Designing a minibinder against an Allobaculum phosphatase

The target is the low molecular weight protein-tyrosine-phosphatase from Allobaculum.

Target sequence: MIRILFVCHGNICRSVMAEWIFKDLVSQKGLLNDFEIDSAALSSEETGNSIYPPAAAVLRKRHIPFGEHYAWRLRADQLSNYDHIYYMDEENEYLLERLVHSSKLPLFIEPLLEHGQIADPWYTRSFEKAFSQIEQGCKERLDQLIASE

Starting binder: GESEEERLERLRREIIKMFQDPEKFAKFAKGQPGVGGPKKMAEAVAKMTSEEFREYLDLLADAELEELKALAR

Backbone model:
Amino acid sequence: MIRILFVCHGNICRSVMAEWIFKDLVSQKGLLNDFEIDSAALSSEETGNSIYPPAAAVLRKRHIPFGEHYAWRLRADQLSNYDHIYYMDEENEYLLERLVHSSKLPLFIEPLLEHGQIADPWYTRSFEKAFSQIEQGCKERLDQLIASE
Amino acid sequence: GESEEERLERLRREIIKMFQDPEKFAKFAKGQPGVGGPKKMAEAVAKMTSEEFREYLDLLADAELEELKALAR
């Protein structure tokens, strides 16, 4: 069982899309029972809110099934619940450094994209671009996880 | 008659009603398993600027937009 957490600032756009995209990818490979997949926020600003409608619209347009999820903030004592935590951008990295009280993140906390950043579509208004970058990152990370079996 | 801006605001109100009504949401959501937080999604749509709302509509598939327009009736 591999426990995966996707994080972003508010847990209403990027990390939610990543959760459902990753679930769909592992399901297509018949591996859904090998993963526990969730998403969380690095701030309290959106706690209790659901997926942002533009992000949901992109998931529906790309035929990604998604279920019920409400934003919640990751706490430091929950970090050990996960084998991998994937974040989106440098702001997420800074918030994670504050959460772990170190400028050096543990190895299991990594950017979703190995090269580049997934900008917050809340501000860029580029929800389809965010989807494509998230999908790329999810595919690459899944390939790595399967290869290490 | 009704201006483009007035038509868009009427559509916004109907989308909000759809998210707030379990029966209307179920009809809209058929064929898609995403059912999480429709009341919270309604709040988000209500807070959108006009430009944000136009962008949201552009992300909807044509069939979804036509279903929303039909529910607005």
């Amino acid at each position: 069982m591999i426990r995966i957490l996707f994080v972003c600032h508010g847990n209403i756009c990027r990390s939610v899309m990543a959760e459902w995209i990753f679930k769909d990818l592992v399901s297509q490979k018949g591996l859904l029972n090998d993963f526990e997949i969730d998403s969380a926020a690095l701030s309290s600003e959106e706690t209790g809110n659901s997926i942002y409608p533009p992000a949901a619209a992109v998931l529906r347009k790309r035929h990604i099934p998604f279920g019920e999820h409400y934003a919640w903030r990751l706490r430091a004592d929950q970090l050990s619940n996960y084998d991998h935590i994937y974040y989106m951008d440098e702001e997420n990295e800074y918030l994670l450094e504050r959460l772990v009280h170190s400028s050096k993140l543990p190895l299991f906390i990594e950017p979703l994209l190995e090269h580049g950043q997934i900008a917050d579509p809340w501000y860029t208004r580029s929800f389809e671009k965010a989807f494509s970058q998230i999908e790329q990152g999810c595919k690459e990370r899944l390939d790595q996880l399967i290869a290490s079996e | 008659g009704e201006s483009e801006e007035e038509r868009l605001e009427r559509l916004r109100r109907e989308i909000i009603k759809m998210f707030q009504d379990p029966e209307k949401f179920a009809k809209f959501a058929k064929g898609q398993p995403g059912v999480g937080g429709p009341k919270k999604m309604a709040e988000a749509v209500a807070k959108m600027t006009s430009e944000e709302f136009r962008e949201y509509l552009d992300l909807l598939a044509d069939a979804e937009l036509e279903e929303l327009k039909a529910l607005a009736r």

All structures here are computer models, and every effect on binding is predicted by scoring them, not measured.

What happens when the starting binder, the first baseline, takes E52K and E64Q? E52 in helix 4 grazes the target's Y52 and R125, while E64 in helix 5 forms a salt bridge with the target's R60.

Prediction: The modelled interaction gets much weaker, and no reliable pose emerges. Losing the charge pair with R60 may contribute, but the two replacements cannot be judged separately.

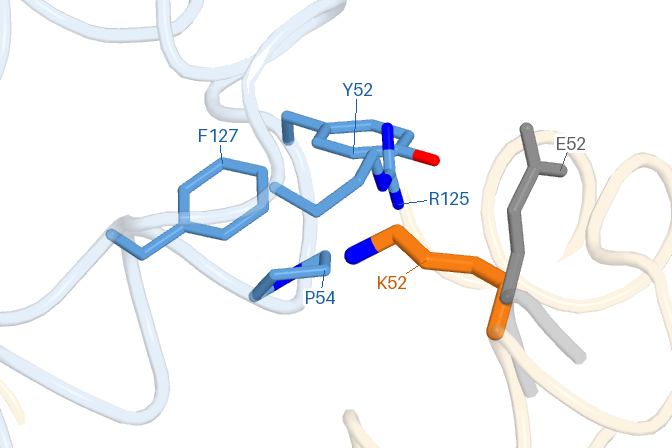
E52K overlaid on the baseline pose near target Y52 and R125, with the old side chain gray, the new one orange and target residues blue. Each close-up shows one of several predicted models, with close polar atoms joined by dashes; some don't hold up in repeat predictions, and the text doesn't count them.

What about P33H with L59Q? The binder's loop residue P33 rests on the target's P65, and L59 in helix 4 sits against target P54, V58, F127 and E128.

Prediction: The pair is predicted to be severely damaging, leaving the binder's placement uncertain. Polar glutamine may be a poor match for the largely nonpolar patch that leucine covers.

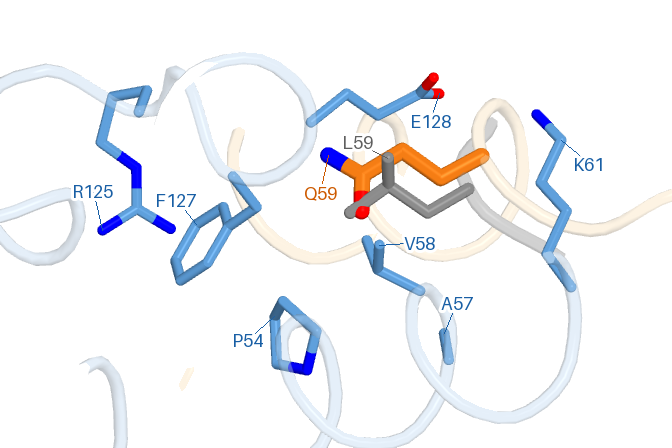
L59Q overlaid on the baseline pose, among target P54, V58, F127 and E128.

How do F28H and D58E fare? In the binder, F28 of helix 2 brushes the target's R60, and D58 of helix 4 brushes the target's K61.

Prediction: This variant is far inferior by the score and cannot be placed with confidence. Such light contacts do not explain the loss.

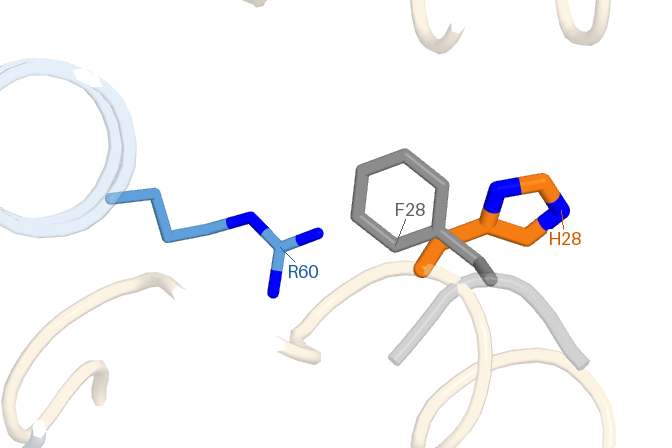
F28H overlaid on the baseline pose beside target R60.

What follows from M41L and E55W? The binder's M41, in helix 3, lies against target I51 and P53, and its E55, in helix 4, makes a salt bridge with target R125.

Prediction: A much weaker binder is expected, with no trustworthy pose. Tryptophan removes a charge and leucine reshapes a nonpolar contact, so either could be responsible.

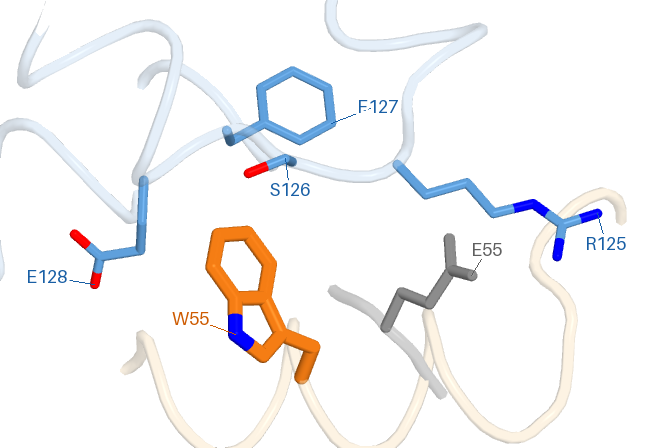
E55W with target R125, S126, F127 and E128.

What if the binder takes F28D and G36N? F28 skims the target's R60, and the loop residue G36 lightly meets target S50, G67, E68 and H69.

Prediction: The step is predicted to be very damaging, and no clear binding mode appears. The loop may need glycine's flexibility, or the fold may need phenylalanine's bulk.

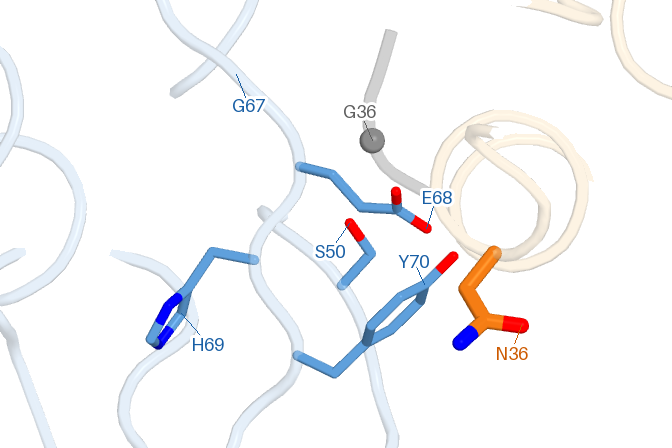
G36N overlaid on the baseline pose near target S50, G67, E68 and H69.

How does helix 4 of the binder respond to E55Y and Y56W? E55 pairs with the target's R125, while Y56 covers target P53, P54 and A57.

Prediction: The modelled interaction becomes far weaker, without a dependable pose. The lost salt bridge and crowding by the larger ring are both plausible causes.

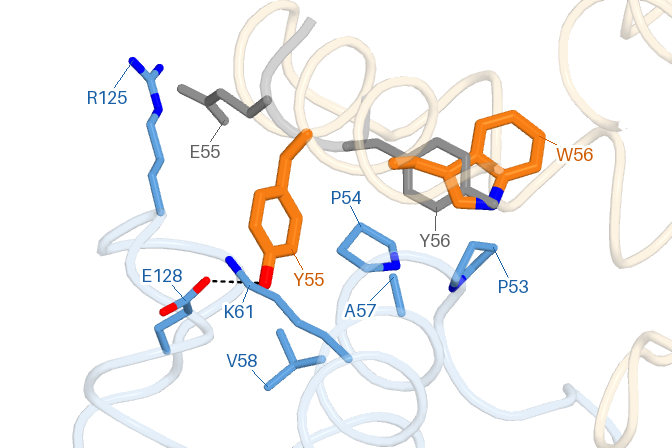
E55Y and Y56W with target P53, P54, A57 and R125.

What do K40Q and E52A do? The binder's K40, in helix 3, leans on target N49 and S50, and its E52 only just reaches target Y52 and R125.

Prediction: Together they are predicted to be advantageous, and both enter the baseline. Q40 keeps lysine's contacts and adds a hydrogen bond to the backbone of target S50, while A52 grazes target R125. The pose shifts, and binder Q32, P33 and M41 lose their packing against target R60, P65 and I51, respectively. The new hydrogen bond may help, though this step isolates neither replacement.

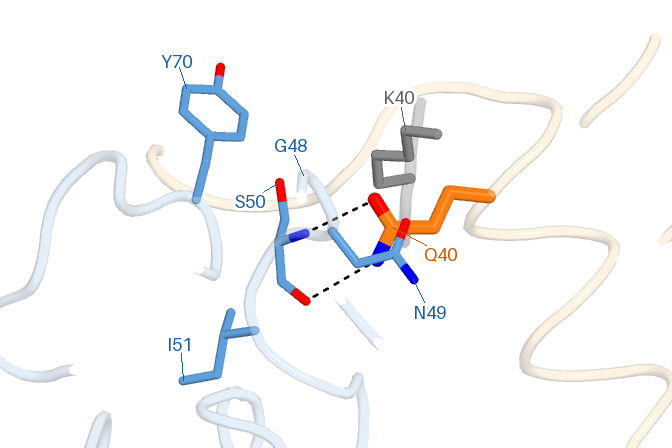
K40Q beside target N49, S50 and I51.

What comes of P33Y and E64W on this baseline? The binder's P33 now lightly touches target F66 and G67, and its E64 still bridges to target R60.

Prediction: The result is far inferior by the score, with its pose in doubt. Both variants that remove the E64 charge fare poorly, which suggests the bridge matters, although each carries a second replacement.

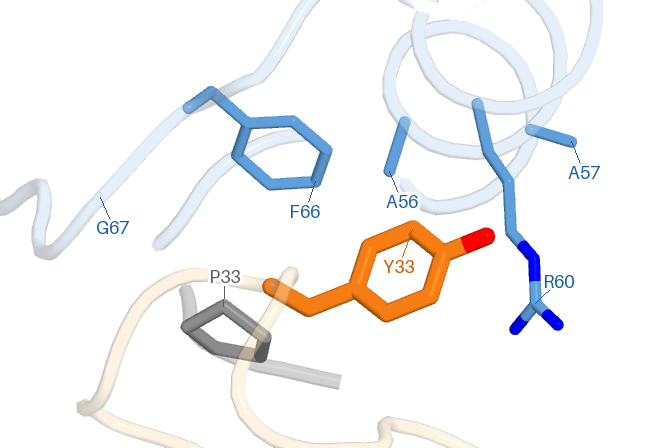
P33Y near target R60, F66 and G67.

What is the effect of L8R? L8 sits in the binder's helix 1 and has no consistent contact with the target.

Prediction: The modelled interaction gets stronger, and R8 is carried forward. The arginine makes no lasting target contact either, but binder E55 regains its salt bridge with target R125. The benefit is presumably indirect, and the contacts do not show how it arises.

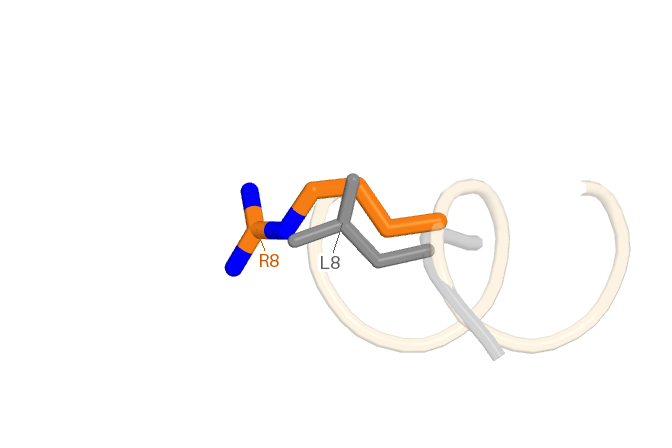
L8R, with no target residue close enough to be drawn.

How does E51L compare? In the current baseline, E51 in the binder's helix 4 lies against target R125 and forms a salt bridge with it.

Prediction: It is expected to be a much weaker binder. Leucine still touches R125 but cannot pair with its charge. Binder Q40 also loses its hold on target N49 and S50, hydrogen bond included. These losses apparently outweigh a new hydrogen bond from binder Q32 to target R60 and new packing of binder M48 against target Y52 and P53.

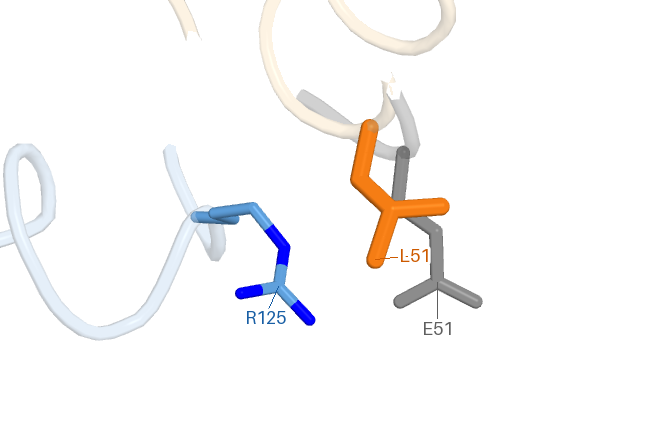
E51L beside target R125.

And A44G? The binder's A44, in helix 3, nestles against the target's Y52 and P53.

Prediction: This replacement is predicted to be highly damaging, and no convincing pose remains. Glycine lacks the methyl group that makes the contact and tends to loosen helices, so packing and shape may both suffer.

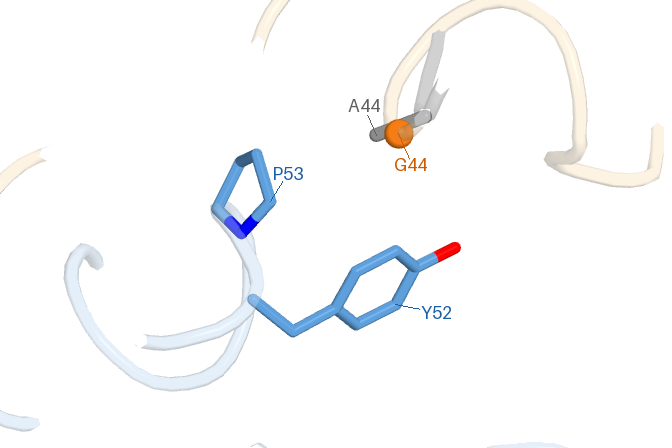
A44G with target Y52 and P53.

What happens with E51R, which reverses the charge of a binder residue salt-bridged to target R125?

Prediction: The modelled interaction gets much weaker. R51 still meets R125, bringing two positive charges together, and binder E55 loses its own bridge to that residue. Repulsion is a likely contributor, and new packing between binder P33 and target F66 does not make up for it.

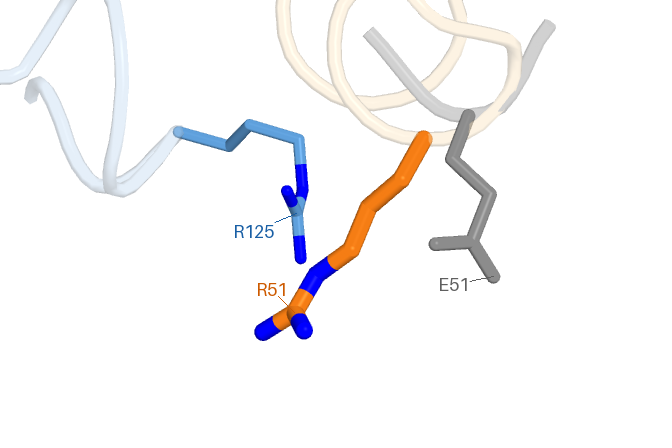
E51R beside target R125.

What about E55R, at the binder's other glutamate paired with target R125?

Prediction: By the score, it is far inferior. R55 stays against R125 and hydrogen-bonds to its backbone, and binder Q32 gains a hydrogen bond to target R60. Neither bond seems to compensate for the missing salt bridge.

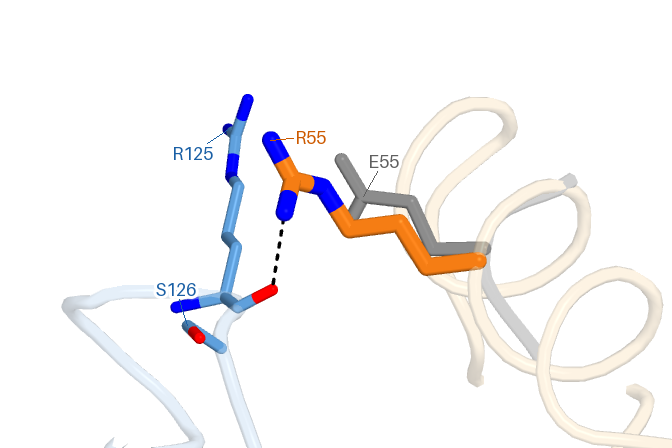
E55R with target R125 and S126.

How does E51A fare, shortening a binder side chain that reaches target R125 and pairs with its charge?

Prediction: A weaker binder is expected, though the drop is smaller than with leucine or arginine. A51 has no regular target contact, and binder E55 trades its salt bridge for a hydrogen bond to the backbone of target F127. All three replacements point to a need for the negative charge, with the larger residues perhaps causing extra disruption.

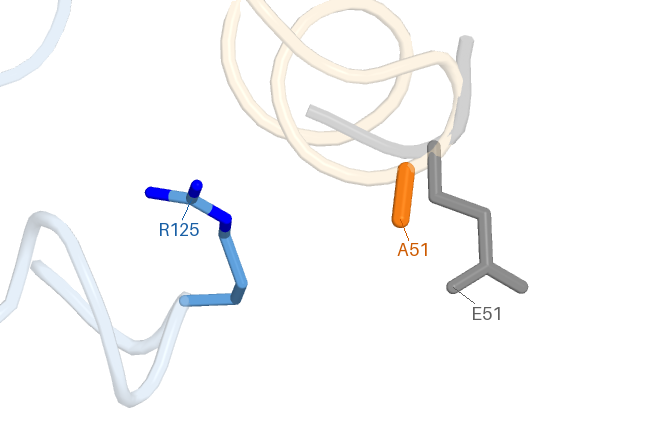
E51A near target R125.

What does E55Q do? It swaps the binder's glutamate, salt-bridged to target R125, for a neutral amide of similar size.

Prediction: The replacement is predicted to be severely damaging. Q55 touches R125 and hydrogen-bonds to its backbone, but binder E51 loses its bridge too. Charge therefore seems to matter more than shape here, and the two glutamates may help hold the arginine in place for each other.

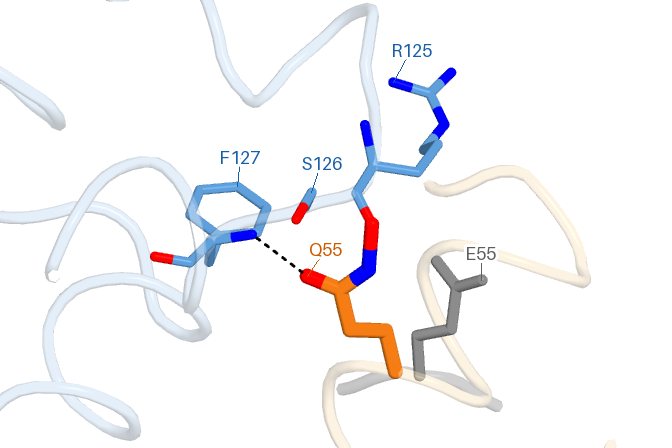
E55Q with target R125, S126 and F127.

What if the binder's helix 4 takes Y56I and L59Y? Y56 now rests on target P53 and P54, and L59 on target P54, A57 and E128.

Prediction: The modelled interaction becomes far weaker, and the pose is unresolved. Isoleucine may cover the prolines less well than a ring does, or tyrosine may be too large for leucine's site.

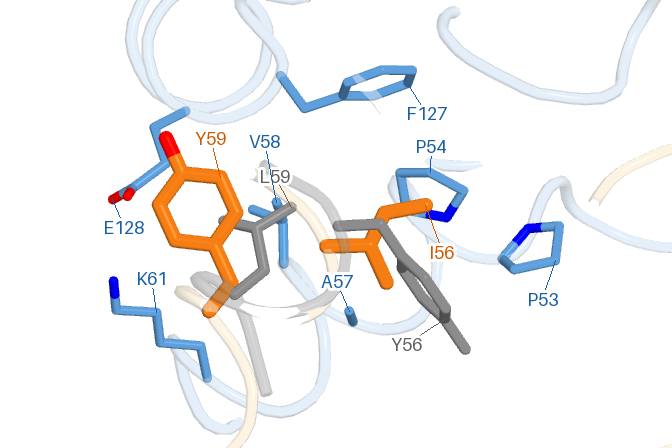
Y56I and L59Y overlaid on the baseline pose, near target P53, P54, A57 and E128.

What results from Q40K, which restores the binder's original lysine? Q40 lies against target N49 and S50 and hydrogen-bonds to the S50 backbone.

Prediction: This is expected to be a much weaker binder, with no reliable placement. Since only one residue changes, glutamine itself matters in this baseline, probably through its backbone hydrogen bond. The separate effect of E52A remains unknown.

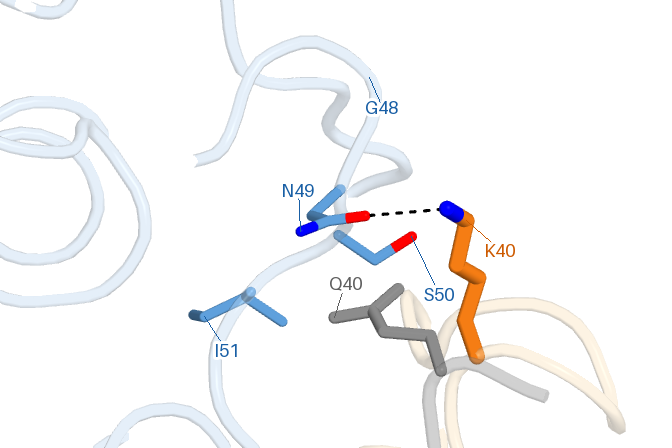
Q40K beside target N49, S50 and I51.

The best design overall carries L8R, K40Q and E52A. It is far superior to the start by the score, and its interface is predicted with confidence.

Final binder: GESEEERRERLRREIIKMFQDPEKFAKFAKGQPGVGGPKQMAEAVAKMTSEAFREYLDLLADAELEELKALAR

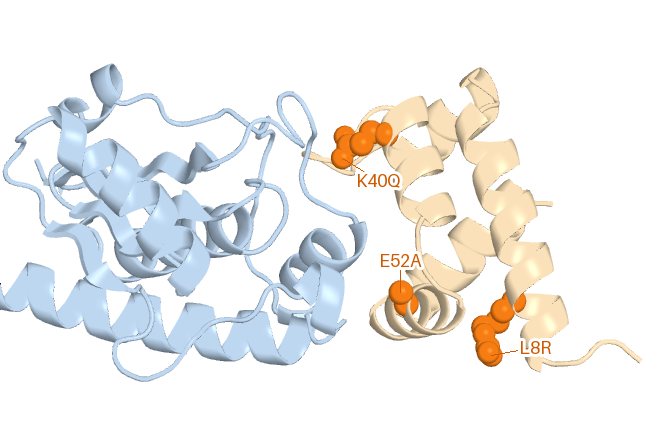
The whole final complex, with the target pale blue, the binder pale orange and the side chains from L8R, K40Q and E52A as orange spheres.

What does this target want from a binder? The predictions favor glutamates at binder positions 51 and 55, both paired with target R125, and glutamine at 40 to bond with the backbone of target S50. They also favor alanine over glycine at 44, against target Y52 and P53, and arginine over leucine at 8, away from the interface. Single replacements support each of these choices.

The binder's M41, M48, Y56 and L59 supply nonpolar and aromatic cover for target P53 and P54, while its A52 rests against target R125 and its E64 pairs with target R60. The case for these side chains is less direct, since they are changed only in pairs or, for M48, not at all.

The predictions argue against neutralizing or reversing the charges facing target R125, returning lysine to binder position 40 or stripping the side chain from position 44. In these models, extra hydrogen bonds or packing do not make up for losing a salt bridge to R125.